Q: The target is the putative efflux system component YknX from Clostridium magnum: MLSMKIKKAITLPLKAIGGSEGNYYVFKNNNGVAKKQTITTGEISGDIVEIKSGVKDGESVITTNVGNLQDGDGVKVVTE

The starting binder is a nanobody: EVQLVESGGGLVQAGGSLRLSCVASGITISNYQLAWYRQPPGNERDWVATIFGGKTAYADSVKGRFTVSRDNAKNTLYLQMNSLEPEDTATYYCWDGYNDIWGQGTLVTVSS

Here is the predicted structure of the unmutated complex.
């Protein structure tokens, strides 16, 4: 009998992540305001990164042009 | 002091190739997430490519044509750009995501 547990993980595109080893972050979209959030990362598969801490299911994370952002910047959702 | 200096831009015909360099000082690039961005004339800067540990990612518009790499001994990030199109015309910047430091940029012009 084969038994397999599938663990659903929070993942983000690699482009959403800034920082350096041991000091990675993302920006959350906190009601139209970018909030810099320290994270820890897990497995990287292709251009997708597992997030071990710092982001919860249901939170909004900014994934476009992260290098243009500063903590506290106003942001707009672009649907294109 | 952290500095990033881009070079290698210039004028090239469509279908041509260029290799951009970003020489870093004040950091050891092997420890950092680094990225290339570009700013087309009259537009905002757009993400092009990222190197993160041993992994890379690319914007859809450049996948298969551009390759990001680094030479840790020279503390240099590269962007190899092949099959260039007029839409690739932009000032290209490298970015250090930890210190939030940008280079001065290098202009790439692709003529038809």
């Amino acid at each position: 009998m084969l038994s397999m547990k599938i663990k659903k993980a929070i993942t983000l595109p690699l482009k959403a992540i800034g920082g350096s080893e041991g000091n990675y972050y993302v920006f959350k979209n906190n009601n139209g305001v970018a909030k810099k959030q320290t994270i820890t990362t897990g497995e990287i598969s292709g251009d997708i990164v597992e997030i071990k801490s710092g982001v919860k299911d249901g939170e909004s994370v900014i994934t476009t042009n992260v290098g243009n952002l500063q903590d506290g910047d106003g942001v707009k959702v672009v649907t294109e | 002091e952290v500095q990033l200096v881009e070079s290698g831009g210039g004028l090239v015909q469509a279908g041509g190739s260029l290799r951009l360099s970003c020489v870093a000082s004040g950091i050891t690039i092997s420890n950092y997430q680094l990225a290339w961005y570009r700013q087309p004339p009259g537009n905002e800067r757009d993400w092009v490519a990222t190197i993160f540990g041993g992994k890379t990612a690319y914007a859809d518009s450049v996948k298969g044509r551009f390759t990001v790499s680094r030479d840790n001994a020279k503390n240099t990030l590269y962007l190899q750009m092949n099959s260039l199109e007029p839409e690739d015309t932009a000032t290209y910047y490298c970015w250090d995501g930890y210190n939030d430091i940008w280079g001065q940029g290098t202009l790439v012009t692709v003529s038809s």

A: All structures and binding effects here are computed, and none has been measured.

Q: What is the expected binding outcome of Y32Q relative to the starting nanobody?

A: Likely impaired. Binder Tyr32, in CDR1 with the chain numbered sequentially, rests against target Ser20. With glutamine, no reliable binding arrangement emerges, which suggests the ring provides useful packing.

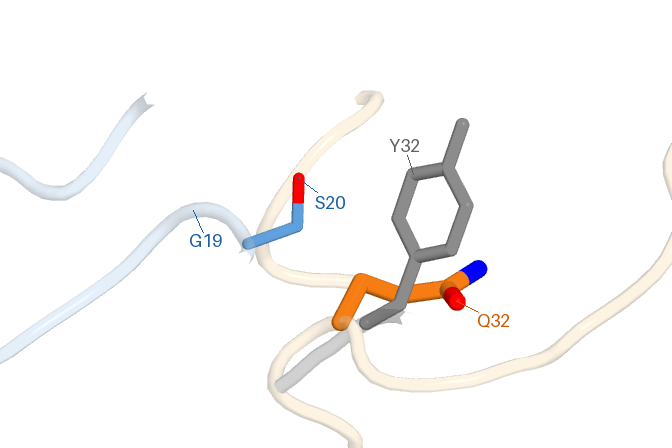
Y32Q near target Gly19 and Ser20, with the old side chain gray, the new one orange and target residues blue. Here and below, any dashes link polar atoms that lie close in one sampled model; the discussion ignores those that don't recur across predictions.

Q: Is Q33H predicted to strengthen or weaken binding?

A: Predicted to weaken it. In CDR1, Gln33 hydrogen-bonds to the backbone of target Ile17, while its own backbone pairs with target Gly19. The histidine candidate cannot be placed with confidence. Its rigid ring may be unable to follow glutamine's path to that loop.

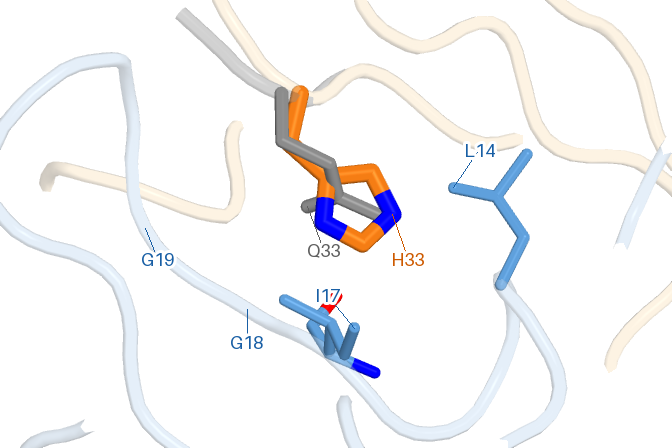
Q33H beside target Leu14, Ile17, Gly18 and Gly19.

Q: If Y32T goes into the binder, is the complex more or less stable?

A: Less stable, by prediction. Threonine replaces the ring that lies against target Ser20, and the binding geometry becomes uncertain. As with glutamine, a smaller polar side chain seems a poor substitute.

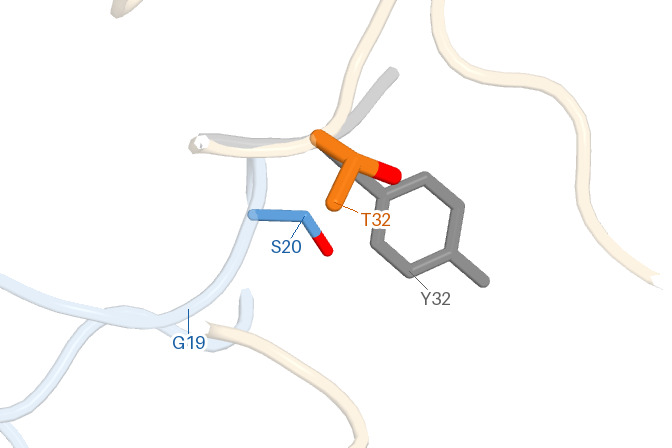
Y32T beside target Gly19 and Ser20.

Q: Can I order K55F without worrying about losing binding?

A: Going by the prediction, yes: binding should improve. Lys55 in CDR2 leans on target Ile44, and phenylalanine keeps that contact. An uncharged ring probably suits this nonpolar partner better. K55F joins the parent sequence on which edits are built.

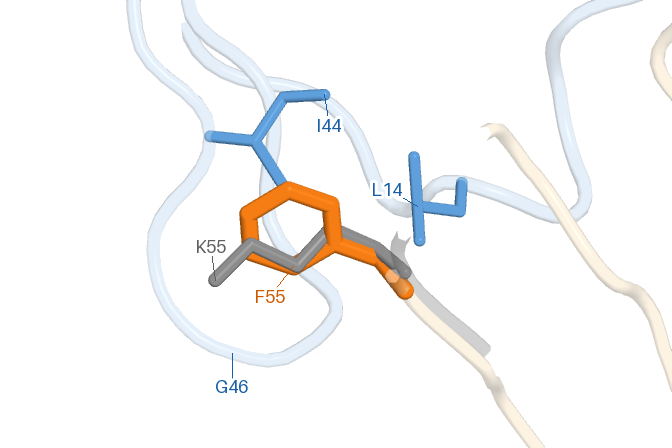
K55F with target Leu14, Ile44 and Gly46.

Q: How is D100L expected to compare with the parent sequence?

A: Likely comparable. Asp100 in CDR3 hydrogen-bonds to target Gln70, whereas leucine only grazes target Tyr25 and Lys36. Binder Arg45 also loses a hydrogen bond to target Asn68. These bonds may contribute little, or their loss may be offset. Asp100 stays.

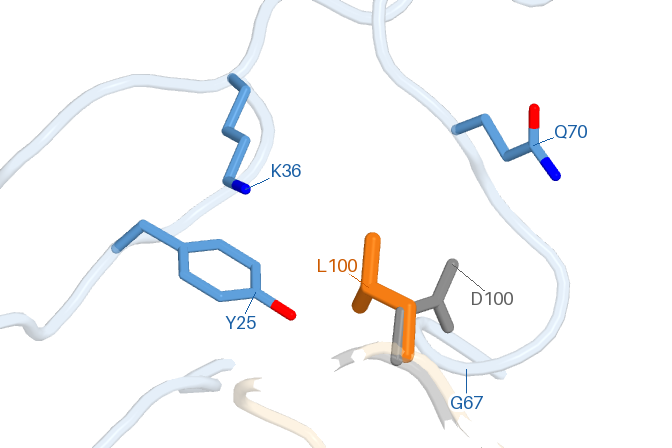
D100L among target Tyr25, Lys36, Gly67 and Gln70.

Q: Is Q33T predicted to strengthen or weaken binding?

A: Predicted to strengthen it. Threonine gives up glutamine's hydrogen bond to target Ile17, but keeps the backbone pairing with Gly19 and settles against Gly18. Binder Tyr98 loses contact with target Asn23. A short, branched side chain seems to fit this close approach to the target's backbone. Q33T is carried forward with K55F.

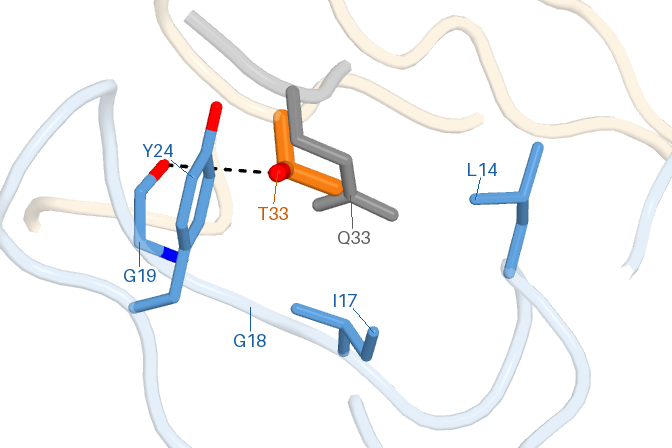
Q33T with target Leu14, Ile17, Gly18, Gly19 and Tyr24.

Q: Would G97I make the complex more or less stable?

A: Much less stable, as modelled. Gly97 in CDR3 uses its backbone to hydrogen-bond with target Gly19 and Tyr25. Isoleucine yields no dependable complex, probably because its bulk prevents that close approach.

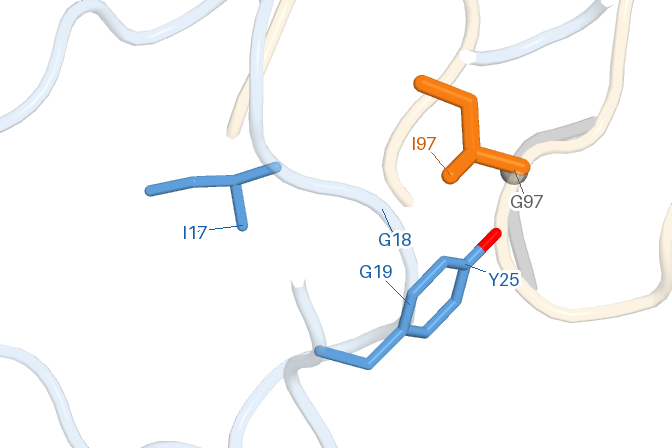
G97I overlaid on the parent sequence's pose, near target Ile17, Gly18, Gly19 and Tyr25.

Q: Can I order A57R and expect to keep binding?

A: No, predicted binding drops sharply. Ala57 in CDR2 sits against target Leu14, and with arginine the nanobody's placement is unreliable. A long, charged side chain likely overfills a spot suited to a methyl group.

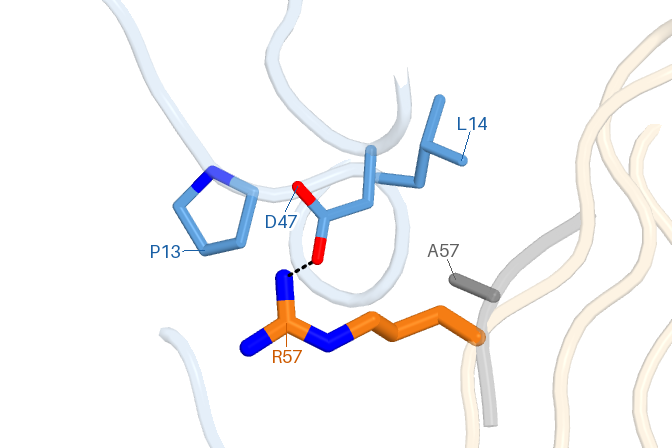
A57R near target Pro13, Leu14 and Asp47.

Q: What is the expected outcome of D100H?

A: Binding is likely impaired. In the current parent sequence, Asp100 only brushes target Gly67, Leu69 and Gln70. Histidine lies against target Tyr25 and hydrogen-bonds to it and to Lys36. These added contacts do not explain the setback.

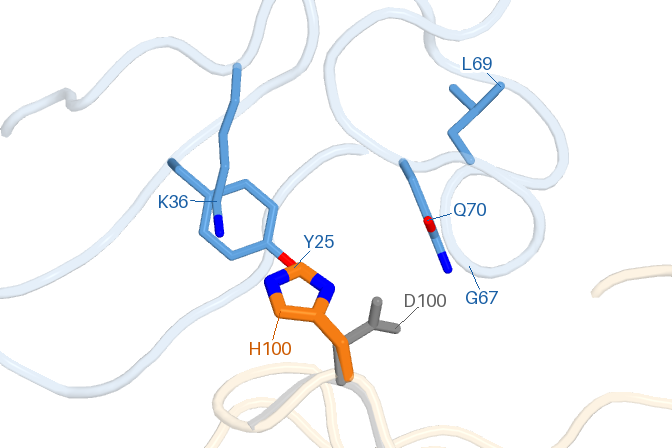
D100H among target Tyr25, Lys36, Gly67, Leu69 and Gln70.

Q: Should T33Y strengthen or weaken binding?

A: It is predicted to weaken it greatly. Binder Thr33 nestles against target Gly18 and pairs with the Gly19 backbone, while tyrosine leaves the binding mode unresolved. Taken with histidine, this suggests there is too little room for a ring.

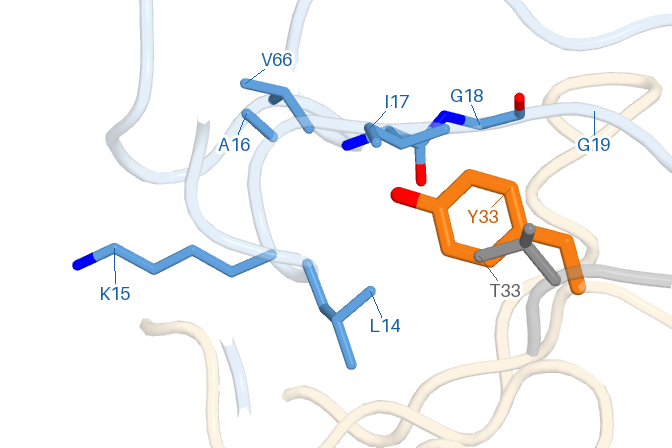
T33Y overlaid on the parent sequence's pose, near target Leu14 through Gly19 and Val66.

Q: With A57L, is the complex more or less stable?

A: Far less stable, in the prediction. Leucine keeps alanine's contact with target Leu14 and also reaches Lys15 and Asp47. Binder Phe55 gains target Leu14 and binder Tyr98 regains target Asn23, but binder Arg45 loses its backbone hydrogen bond to target Asn65. The contacts alone hardly explain so large a drop, though the arginine result also points to a size limit.

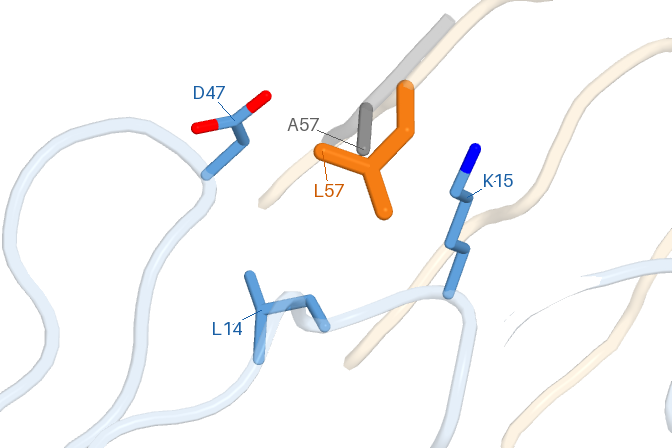
A57L with target Leu14, Lys15 and Asp47.

Q: Can I order Y32W without risking binding?

A: No, binding is expected to drop. Tryptophan rests on target Ser20 just as tyrosine does, so the contacts offer no clear cause. Being aromatic is apparently not enough, and tyrosine's particular shape may matter.

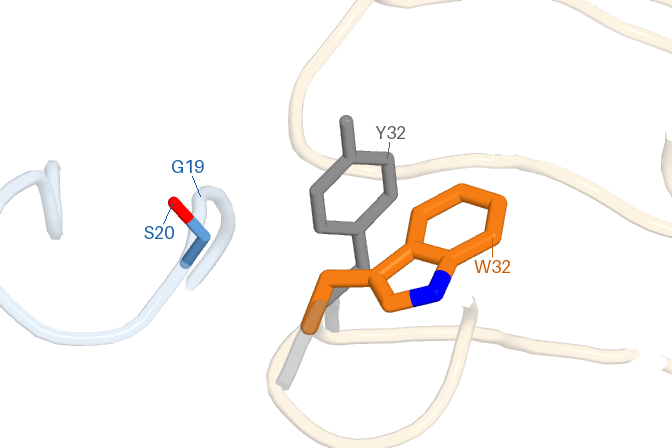
Y32W beside target Gly19 and Ser20.

Q: How is F55M expected to bind relative to the parent sequence?

A: Likely less well. Methionine keeps phenylalanine's contact with target Ile44 and adds Gly46. A flexible chain may cover this nonpolar surface less effectively than a flat, rigid ring.

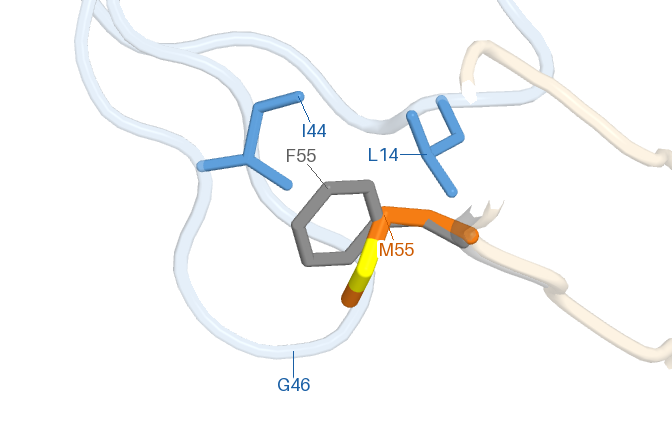
F55M with target Leu14, Ile44 and Gly46.

Q: Is Y98I predicted to strengthen or weaken binding?

A: Predicted to weaken it severely. Tyr98 in CDR3 lies over target Gly19 and Ser20, and so does isoleucine. The unchanged partners leave the loss unexplained, although a broad ring could lie flatter on this loop than a branched chain.

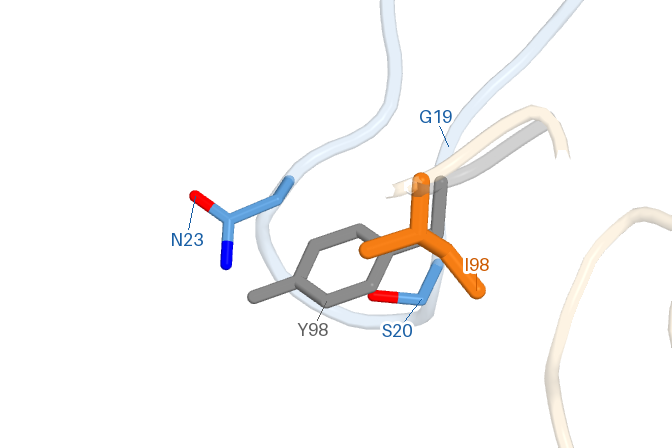
Y98I near target Gly19, Ser20 and Asn23.

Q: If G97Y goes in, does the complex gain or lose stability?

A: It is expected to lose a great deal. Glycine's backbone bonds to target Gly19 and Tyr25, but tyrosine gives no trustworthy arrangement. As with isoleucine, the likely problem is crowding, or the loss of a backbone shape that glycine adopts easily.

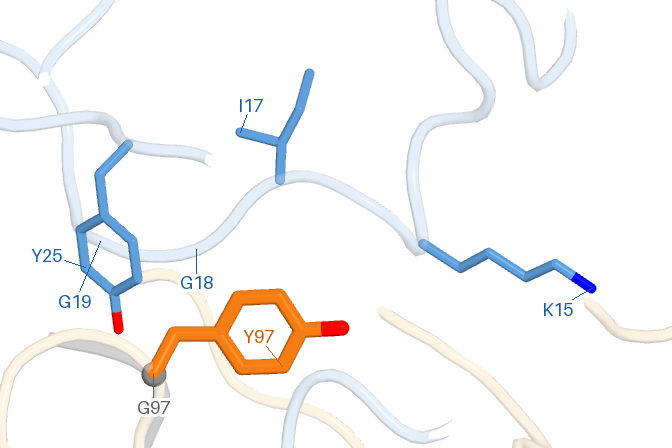
G97Y near target Lys15, Ile17, Gly18, Gly19 and Tyr25.

Q: Can I order F52I without worrying about losing binding?

A: Yes, as far as predictions go: binding should improve. Phe52 in CDR2 touches target Leu14, Ile17, Tyr24 and Ile44, and isoleucine keeps all but Ile44. Binder Thr50 and Phe55 now reach target Leu14, and binder Thr33 gains a hydrogen bond to the backbone of target Ile17. The smaller hydrophobic residue may let its neighbors settle closer. F52I joins the parent sequence.

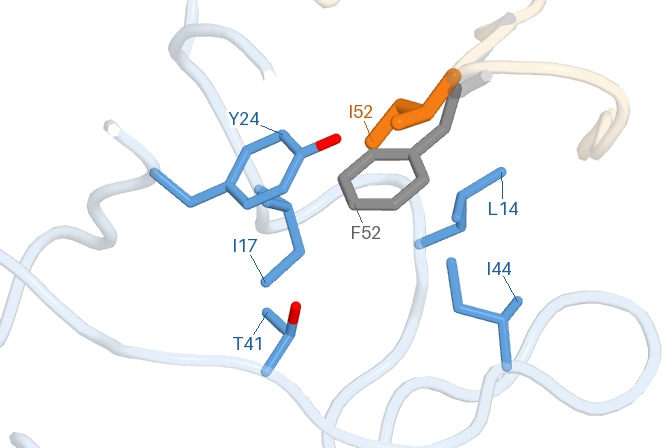
F52I among target Leu14, Ile17, Tyr24, Thr41 and Ile44.

Q: What is the expected binding outcome of F55R?

A: Likely impaired. Arginine touches target Leu14 and Ile44, as phenylalanine does. Like the original lysine, it brings a flexible, charged chain to a nonpolar patch, which plausibly accounts for the decline.

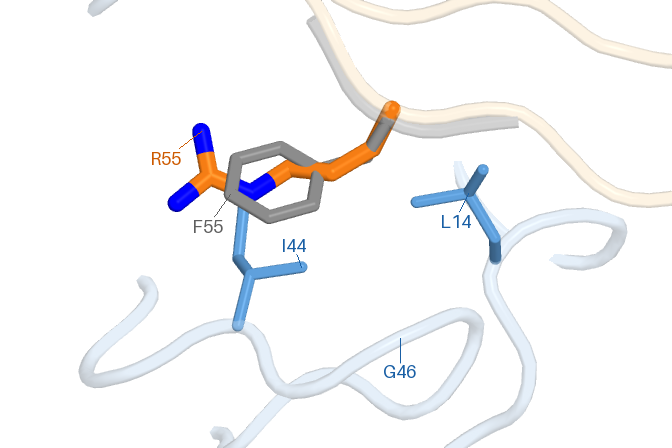
F55R with target Leu14, Ile44 and Gly46.

Q: Which candidate is best overall?

A: Q33T+F52I+K55F, which has a confidently modelled interface and is predicted to bind far better than the starting nanobody.

Its sequence is: EVQLVESGGGLVQAGGSLRLSCVASGITISNYTLAWYRQPPGNERDWVATIIGGFTAYADSVKGRFTVSRDNAKNTLYLQMNSLEPEDTATYYCWDGYNDIWGQGTLVTVSS

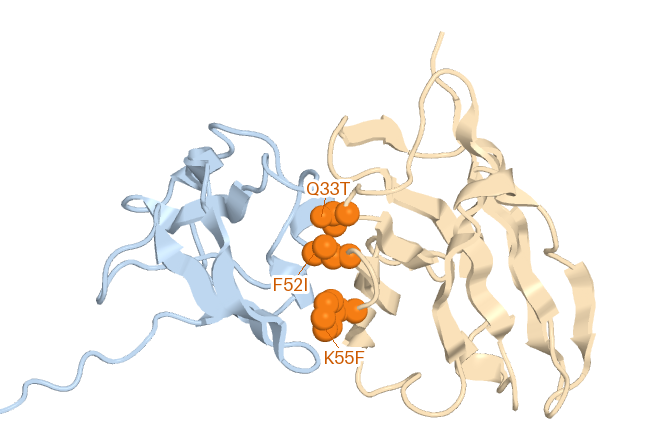
The whole final complex, with the target pale blue, the binder pale orange and the Q33T+F52I+K55F side chains as orange spheres.

Q: What does this target want from a binder?

A: The predictions favor a close fit along the target loop from Ile17 to Glu21. Binder Asn31, Thr33 and Gly97 pair with its backbone, while Tyr32 and Tyr98 cover it. Compact threonine does best at 33, glycine at 97, and both tyrosines outperform their tested replacements.

For the target patch of Leu14, Ile17, Tyr24 and Ile44, they favor nonpolar binder residues of matched size: isoleucine at 52, phenylalanine at 55 and alanine at 57. Binder Tyr37, Arg45, Asp46, Trp47, Trp95 and Trp102 engage target Asn65 to Asn68, but no candidate tests their preferences.

The predictions argue against rings at binder position 33, bulk at 57 or 97, and charged or flexible chains at 55. Neither replacement for Asp100 helps, and extra contacts alone are a poor guide to predicted binding.